# Designing an antibody Fv against Nematocida MAD1

A glutamine at the very end of the target sequence marks this binding site, just past a helix that displays phenylalanine, glutamate and lysine side chains. The target is the spindle assembly checkpoint component MAD1 from Nematocida, possibly just one domain of it. Every structure and binding outcome here is computed, and none is measured.

Target sequence: MDRREIDELNKKMSSTIDLVGNIFGYEVKLIGNNRLAIRSLYAFDEDDVFIITVTKNGMQLDMNDYLKKFEKERKLYLDGAKSLGAFLSAVTLSLFEKNTFQ

Starting Fv: VH: QVQLVQSGAEVKKPGSSVKVSCKASGGTFSNLNISWVRQAPGQGLEWMGGIIAVLGTTNYAQKFQGRVTITADESTSTAYMELSSLRSEDTAVYYCARGPDFKPKPGRSERPKTAIWGQGTTVTVSS VL: QSALTQPASVSASPGQSITISCTGTSSEIENSNAISWYQQHPGKAPKLLIFDVSNRPSGVSHRFSGSKSGNTASLTISGLQAEDEADYYCASLDDNNRKVFGTGTKVTVL

Backbone model:
């Protein structure tokens, strides 16, 4: 593959990631080797991000200051239902409502 | 730009109902978010509830649950607040306010825009 | 549901700074980013000064700033001017995303 073909593939991949993020309501960025910064499109601040570490054993949310703010959703969906997808959806719905009624 | 224009003042008897309108002009209605806030004479602000028009979703303050109905007509860009079983303590200025017009984009975020308030509607409940 | 607690009144001379407190539960203040402040002059509709704890909308003077610590949000008005004489309300959302206003603070410029 020449340099033009690599640039075209990278551009298409970046566009696909952006489209998938927009569909699910999250901005996704790779940081470092095995970490993702994800931010709800309804988040109030640019620093309002979740950090996901990808390992052999799967994906785990890092306990940062932002994640600590979602104790109710963590207990129900991470601890209880053991579902990252449900947790992220519940966060998005709550943030959408807060934006709507603020 | 966008303005919220409310219906005129009303004088009502106890036990009756009032329906206040709030028309948005100068904007699109696809994601109209309208909150209703009242203020009795010499008192503070009191949130009554709100509507997400496109979804038909309402959320009401517990104090008003069962007496307040908030609706929207997207074809006329108008929201309504109806308060039933009126009492003298319902005498107040009633405001509508537009919630954030938020359109998130990949790689960029848009901050919520400032709330836009209607001019207020005075409702007087007297015998 | 209880209103957020604000001091009934605050006064200061022109050019001074004041801070208005707004106290609620942890779900209303400490854990909430949806904290706003409103200014209301007599006979007028409220005007948004601060949203998201500390953000100013376009057209609002940089003399207004917001912050929070623990269960208390604060509005600071620096370089107090005569036109700042008004009523001020904080607001937040509760656990059910219902909006709650503070009790209101009358600011008097001496």

Numbering runs sequentially along each chain. Binder residues carry a VH or VL label, and unlabelled residues belong to the target. Each design is compared with the parent, the best design so far.

At the start, VH Asn33 and VH Ile52 rest against Thr100, while CDR-H3 covers Leu41 and Tyr42. VL Leu93 nestles among Lys98, Phe101 and the terminal Gln102. VL Asp52 hydrogen-bonds to Gln102, and VL Asn97 to Glu97 and Lys98.

## Design 1: VH K105D and VL L93I

Do VH K105D and VL L93I help or hurt?

Result: Neither, by prediction, and the parent stays. VL Ile93 keeps the leucine's contacts with Lys98, Phe101 and Gln102, as suits a similar hydrophobic side chain. VH position 105 gives up a marginal contact with Leu41, and the pose shifts, loosening CDR-H3 from Leu41 and Glu27.

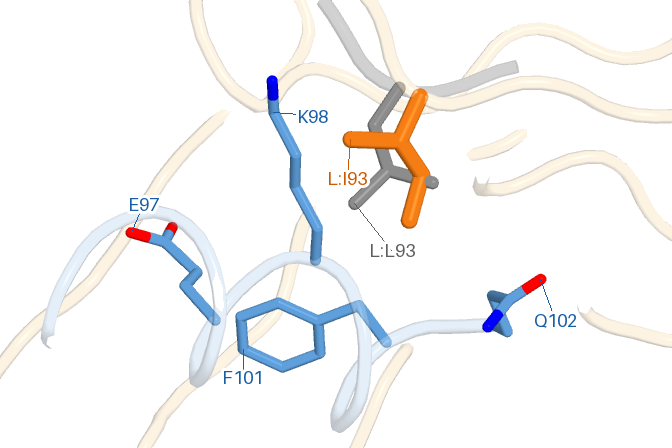
VL L93I beside Glu97, Lys98, Phe101 and Gln102, with the old side chain gray, the new one orange and target residues blue. Only one of the repeated predictions is pictured each time, with dashes for its possible hydrogen bonds; a bond that most other predictions lack is treated as absent in the text.

## Design 2: VL S36K and VL F51W

Would VL S36K with VL F51W compromise the binder's hold?

Result: Yes, the predicted hold weakens, and both are dropped. VL Ser36 and the framework residue VL Phe51 only graze Gln102 in the parent. Larger side chains may crowd it, but the variant cannot be placed reliably.

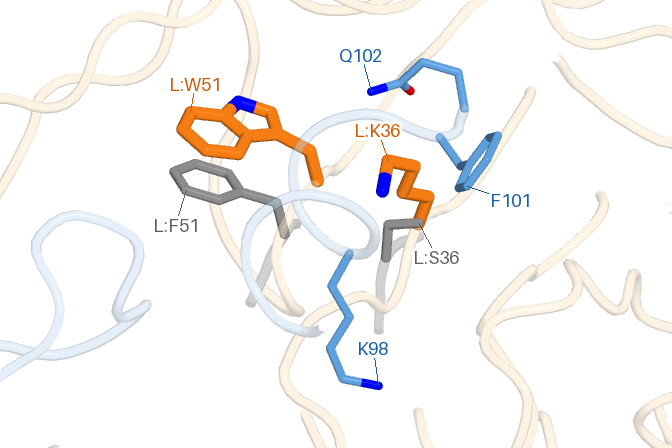
VL S36K and VL F51W near Lys98, Phe101 and Gln102.

## Design 3: VH R111M

Does VH R111M push affinity up or down?

Result: Up, in the prediction, making this the new parent. The CDR-H3 arginine only brushes Phe44 and Asp45, and the uncharged methionine has no lasting target contact. Elsewhere, VL Asn31 settles against Lys69. The benefit may be indirect, since the local contacts do not explain it.

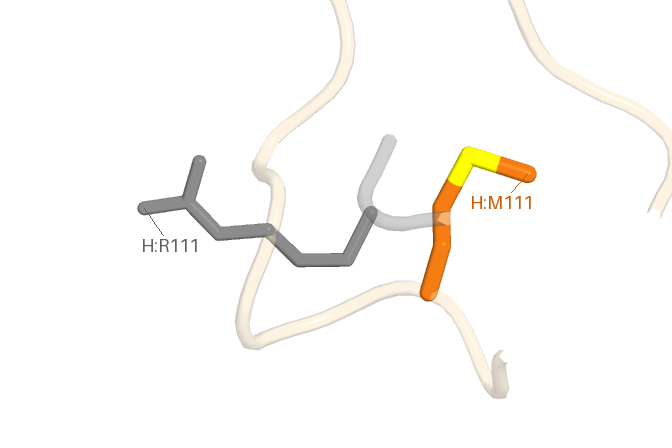
VH R111M, with the old binder overlaid on the new pose and no target residue near enough to draw.

## Design 4: VH T57K

How does the VH T57K variant bind compared with the parent?

Result: About as tightly, by prediction, so the parent stays. The CDR-H2 threonine makes no regular contact, whereas lysine reaches Glu97 and forms a salt bridge. VL Ala34 also gains Lys98. However, VH Ile52 leaves Thr100 and VL Ile35 loses its backbone hydrogen bond to Gln102, which may cancel the gains.

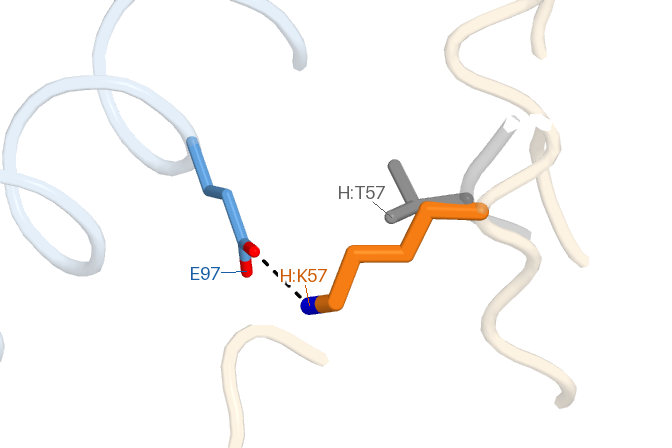
VH T57K beside Glu97.

## Design 5: VH I52V and VH G99D

Do VH I52V and VH G99D improve or spoil binding?

Result: They spoil predicted binding badly and are discarded. In the parent, VH Ile52 lies against Phe96, Thr100 and Phe101, and VH Gly99 skims Thr100. Valine could underfill that patch, or aspartate could force charge into a tight space. No dependable structure emerges, and either could be responsible.

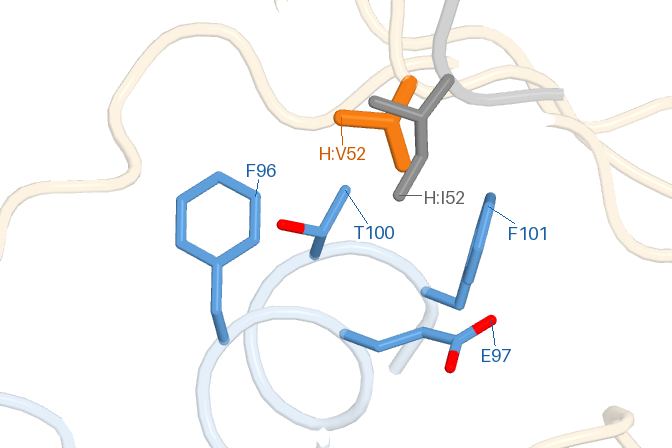
VH I52V near Phe96, Glu97, Thr100 and Phe101.

## Design 6: VL L93D

Weaker or stronger: the binder with VL L93D?

Result: Much weaker in the prediction, with no trustworthy pose, so leucine stays. It touches the Phe101 ring as well as Lys98 and Gln102. Aspartate probably sacrifices nonpolar contact and buries a charge, a cost the nearby lysine does not appear to repay.

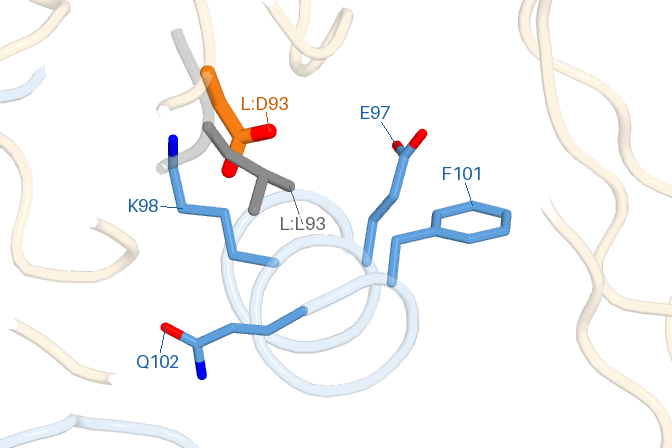
VL L93D among Glu97, Lys98, Phe101 and Gln102.

## Design 7: VH T57K and VL N33G

Does pairing VH T57K with VL N33G help or hurt?

Result: It helps predicted binding, and both enter the parent. VH Lys57 again bridges to Glu97, while VL Gly33 trades the asparagine's packing against Phe44 for glancing contact with Phe44 and Gln102. Since the lysine alone was neutral, glycine makes the difference in this background, perhaps by letting CDR-L1 settle more easily.

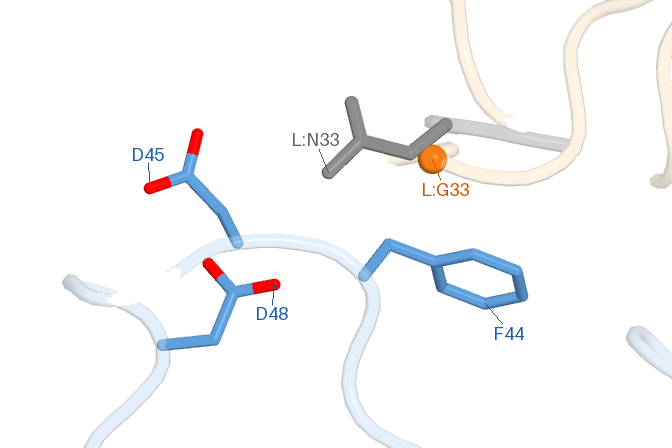
VL N33G near Phe44, Asp45 and Asp48.

## Design 8: VL L93S and VL N97K

Would VL L93S with VL N97K compromise the hold?

Result: Yes, severely by prediction, and neither is kept. The model finds no convincing arrangement. Serine removes most of the leucine's nonpolar surface beside Phe101. Lysine replaces an asparagine that hydrogen-bonds to Ser94, Glu97 and Lys98, so both CDR-L3 mutations are plausible culprits.

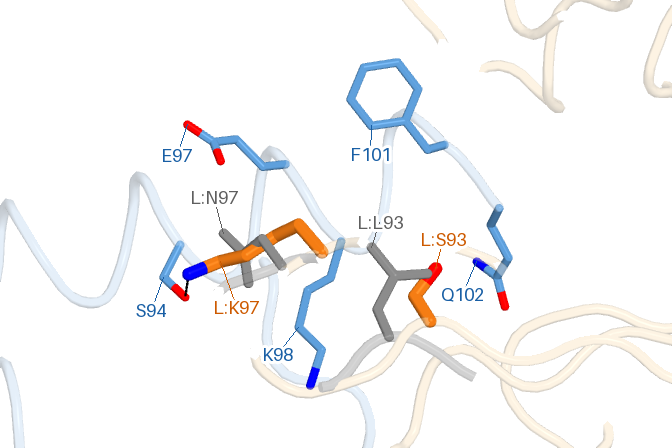
VL N97K and VL L93S near Ser94, Glu97, Lys98, Phe101 and Gln102.

## Design 9: VH G50L and VL A34M

Do VH G50L and VL A34M move affinity up or down?

Result: Far down, as predicted, so the parent stands. VH Gly50 just reaches Phe101, and VL Ala34 fits against Phe44 and Gln102. Either small residue may lack room to grow, though the variant's placement is too uncertain to confirm a clash.

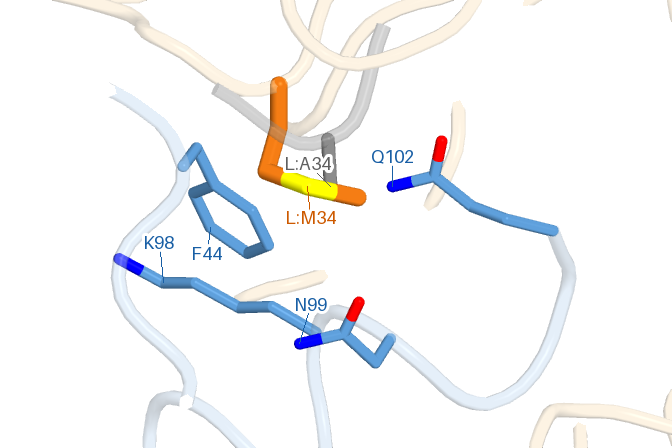
VL A34M near Phe44, Lys98, Asn99 and Gln102.

## Design 10: VL L93R and VL N97S

How does the variant with VL L93R and VL N97S bind relative to the parent?

Result: Far more weakly in the model, without a credible pose, and it is set aside. Arginine would bring positive charge beside Lys98 and Phe101, while serine may be too short to reproduce the asparagine's hydrogen bonds. Their separate effects are unknown.

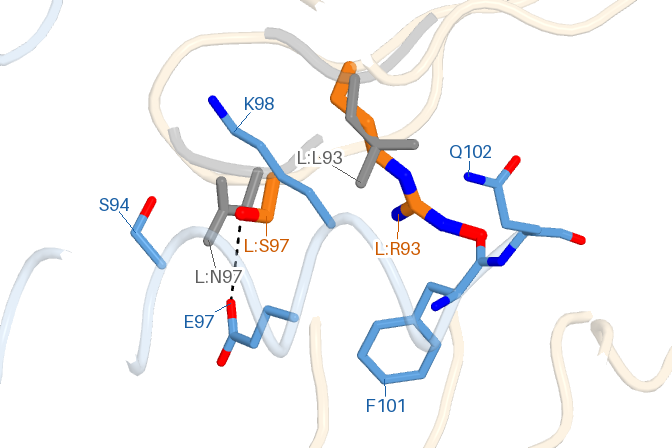
VL L93R and VL N97S near Ser94, Glu97, Lys98, Phe101 and Gln102.

## Design 11: VL A34E

Does VL A34E improve or spoil binding?

Result: It greatly spoils predicted binding, so alanine remains. Glutamate keeps Gln102 and reaches Lys98 but leaves Phe44. VL Asp52 also loses Phe44, and VL Leu93 loses Gln102, despite new contacts from VL Val53 and VL Lys99. Together with the methionine variant, this suggests a space suited to a small side chain.

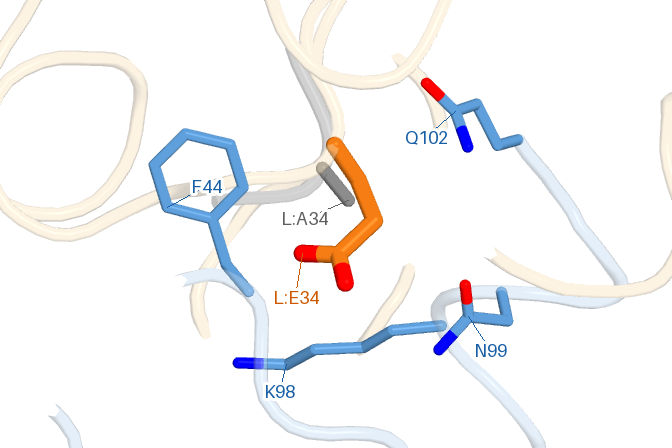
VL A34E near Phe44, Lys98, Asn99 and Gln102.

## Design 12: VH G99N and VL G33N

Weaker or stronger: the binder with VH G99N and VL G33N?

Result: Weaker by prediction, and both glycines stay. VH Asn99 adds hydrogen bonds to the backbone of Thr100 and Gln102, and VL Asn33 regains Phe44. Meanwhile, VH Phe102 loses Phe96 and Asn99, and VL Asn31 leaves Lys69. The new contacts apparently fail to repay the lost packing, though neither mutation can be singled out.

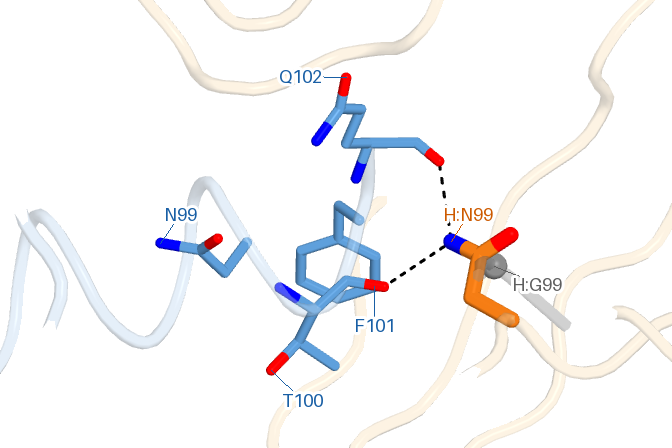
VH G99N near Asn99, Thr100, Phe101 and Gln102.

## Design 13: VH R108K and VL S36R

Do VH R108K and VL S36R help or hurt?

Result: They hurt predicted binding heavily and are dropped. VH position 108 has no persistent contact either way. VL Arg36 presses against Gln102 and hydrogen-bonds to it, but VL Ile35 and VL Asp52 lose their backbone bonds to that glutamine, and VL Leu93 loses Phe101. A long side chain here may disrupt the existing fit, consistent with the earlier lysine variant.

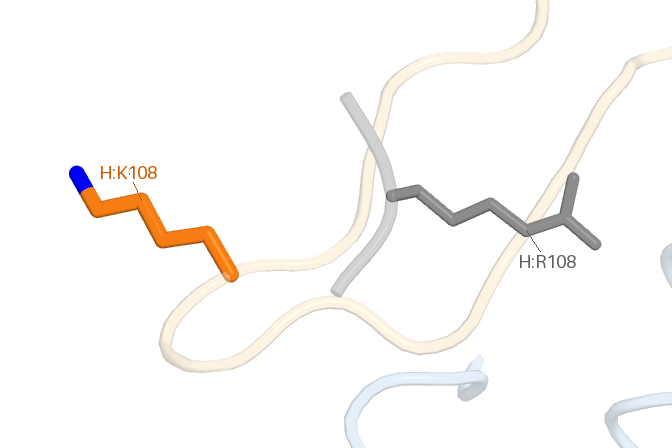
VH R108K, with the old binder superimposed on the new pose and no target residue within drawing range.

## Design 14: VH N59R and VH K103R

Would VH N59R with VH K103R compromise the hold?

Result: Unlikely; the predicted hold tightens, and both join the parent. Where asparagine only skims Phe101, VH Arg59 lies against it and forms a salt bridge with Glu97. VH position 103 has no consistent contact before or after, while VH Pro106 gains Glu27. VH Arg59 is the likelier contributor, although it is not tested alone.

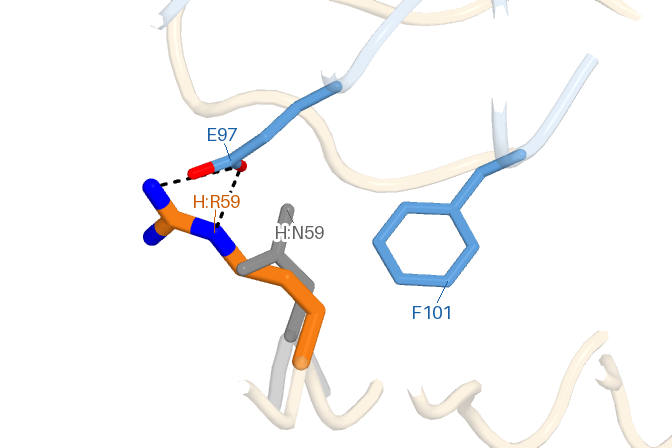
VH N59R beside Glu97 and Phe101.

## Design 15: VH F102Y and VH G107A

Do VH F102Y and VH G107A push affinity up or down?

Result: Neither direction, the prediction suggests, so the parent stays. Tyrosine retains the phenylalanine's contacts with Tyr42 and Asn99 but loses Phe96 and Thr100. Alanine gives up the glycine's faint contacts with Glu27 and Arg39, and VH Pro106 leaves Glu27. This stretch of CDR-H3 seems to tolerate modest changes.

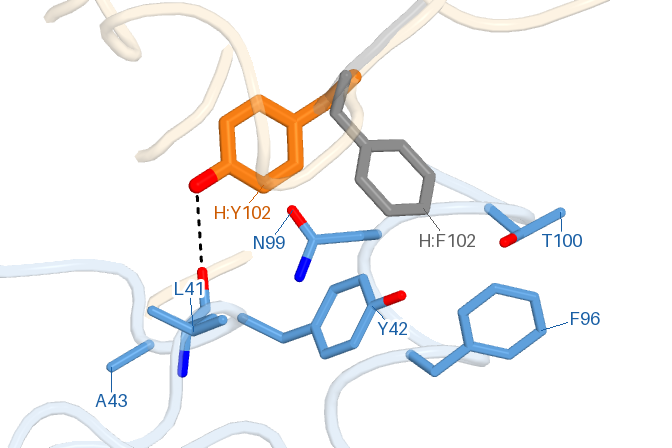
VH F102Y near Leu41, Tyr42, Phe96, Asn99 and Thr100.

## Design 16: VH N33D and VL E30Y

How does the variant with VH N33D and VL E30Y compare with the parent?

Result: It is predicted to bind more tightly and becomes the parent. VH Asp33 keeps the contact with Thr100. VL Glu30 only brushes Lys69, whereas tyrosine rests against it and adds a hydrogen bond through its own backbone. An aromatic ring can suit lysine's long carbon chain, which may outweigh VH Pro106 leaving Glu27 and Leu41. The credit belongs to the pair.

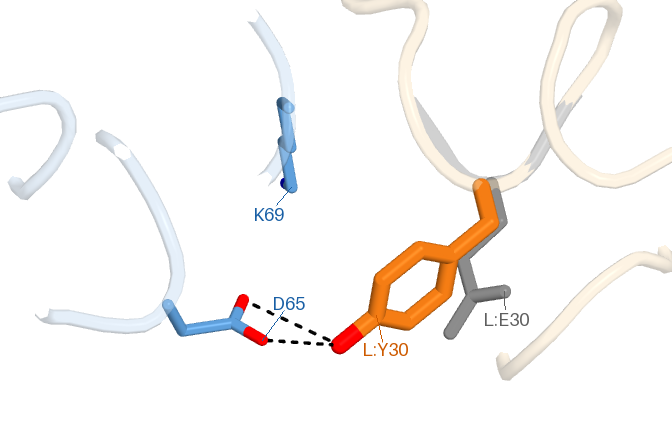
VL E30Y near Asp65 and Lys69.

## Design 17: VH D33L and VL I35L

Do VH D33L and VL I35L improve or spoil binding?

Result: They spoil it sharply in the prediction, and neither is retained. VH Leu33 keeps Thr100 and adds Phe101, but VL Leu35 loses the isoleucine's backbone hydrogen bond to Gln102. Altered branching may move the CDR-L1 backbone, or VH position 33 may prefer a polar residue.

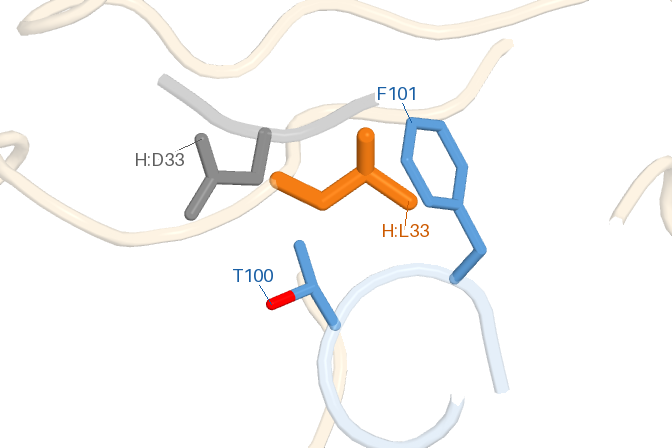
VH D33L beside Thr100 and Phe101.

## Design 18: VL Y30I and VL D52N

Weaker or stronger: the binder with VL Y30I and VL D52N?

Result: Much weaker by prediction, so the parent remains. VL Ile30 loses Lys69, while VL Asn52 preserves the aspartate's contacts with Phe44 and Gln102. VH Phe102 comes away from Tyr42, Phe96 and Thr100, despite new hydrogen bonds elsewhere. Losing the tyrosine may matter, but so may losing the aspartate's charge.

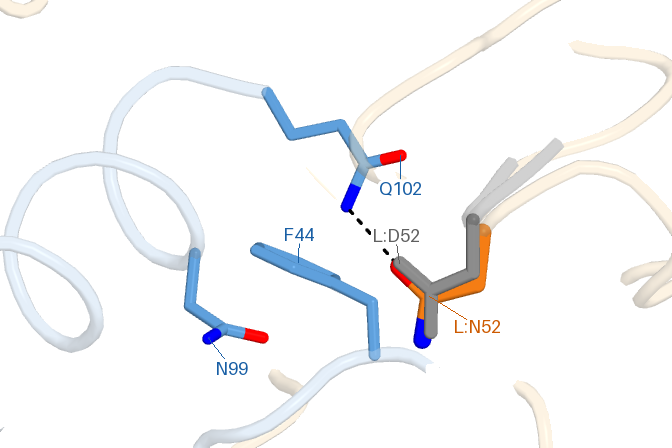
VL D52N near Phe44, Asn99 and Gln102.

## The overall best design

Design 16 is the overall best, with a confidently modelled interface and far better predicted binding than the start. It carries N33D, T57K, N59R, K103R and R111M in VH, and E30Y and N33G in VL.

Final Fv: VH: QVQLVQSGAEVKKPGSSVKVSCKASGGTFSNLDISWVRQAPGQGLEWMGGIIAVLGKTRYAQKFQGRVTITADESTSTAYMELSSLRSEDTAVYYCARGPDFRPKPGRSEMPKTAIWGQGTTVTVSS VL: QSALTQPASVSASPGQSITISCTGTSSEIYNSGAISWYQQHPGKAPKLLIFDVSNRPSGVSHRFSGSKSGNTASLTISGLQAEDEADYYCASLDDNNRKVFGTGTKVTVL

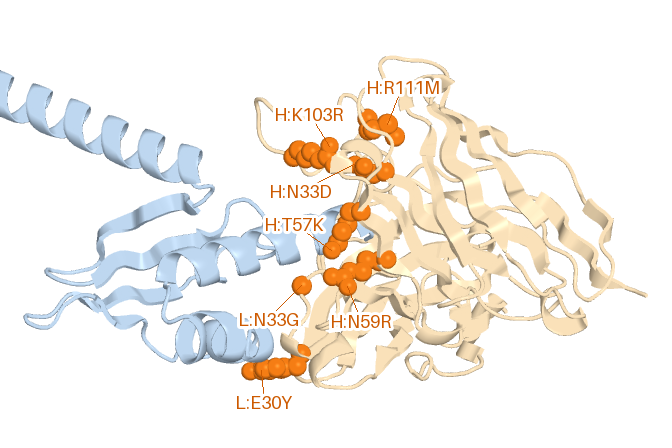
The whole final complex, with the target pale blue, the binder pale orange and side chains that differ from the start as orange spheres.

## What this target wants from a binder

The predictions favor a close fit around Phe101 and Gln102. That means leucine or isoleucine at VL 93, a small residue at VL 34, and hydrogen bonds to Gln102 from VL Ile35 and VL Asp52. Along the helix, they favor VH Ile52 against Thr100 and Phe101, VH Lys57 and VH Arg59 at Glu97, and VL Asn97 bonding to Ser94, Glu97 and Lys98. At the edges, the preferred designs have an aromatic VH 102 against Tyr42, VL Tyr30 against Lys69, and glycine at VL 33.

The predictions most clearly disfavor acidic replacements at VL 93 and VL 34. Paired mutations also argue, less firmly, against enlarging VL Ser36, VH Gly50 or VH Gly99. An added contact is best judged by what it displaces, particularly around the terminal glutamine.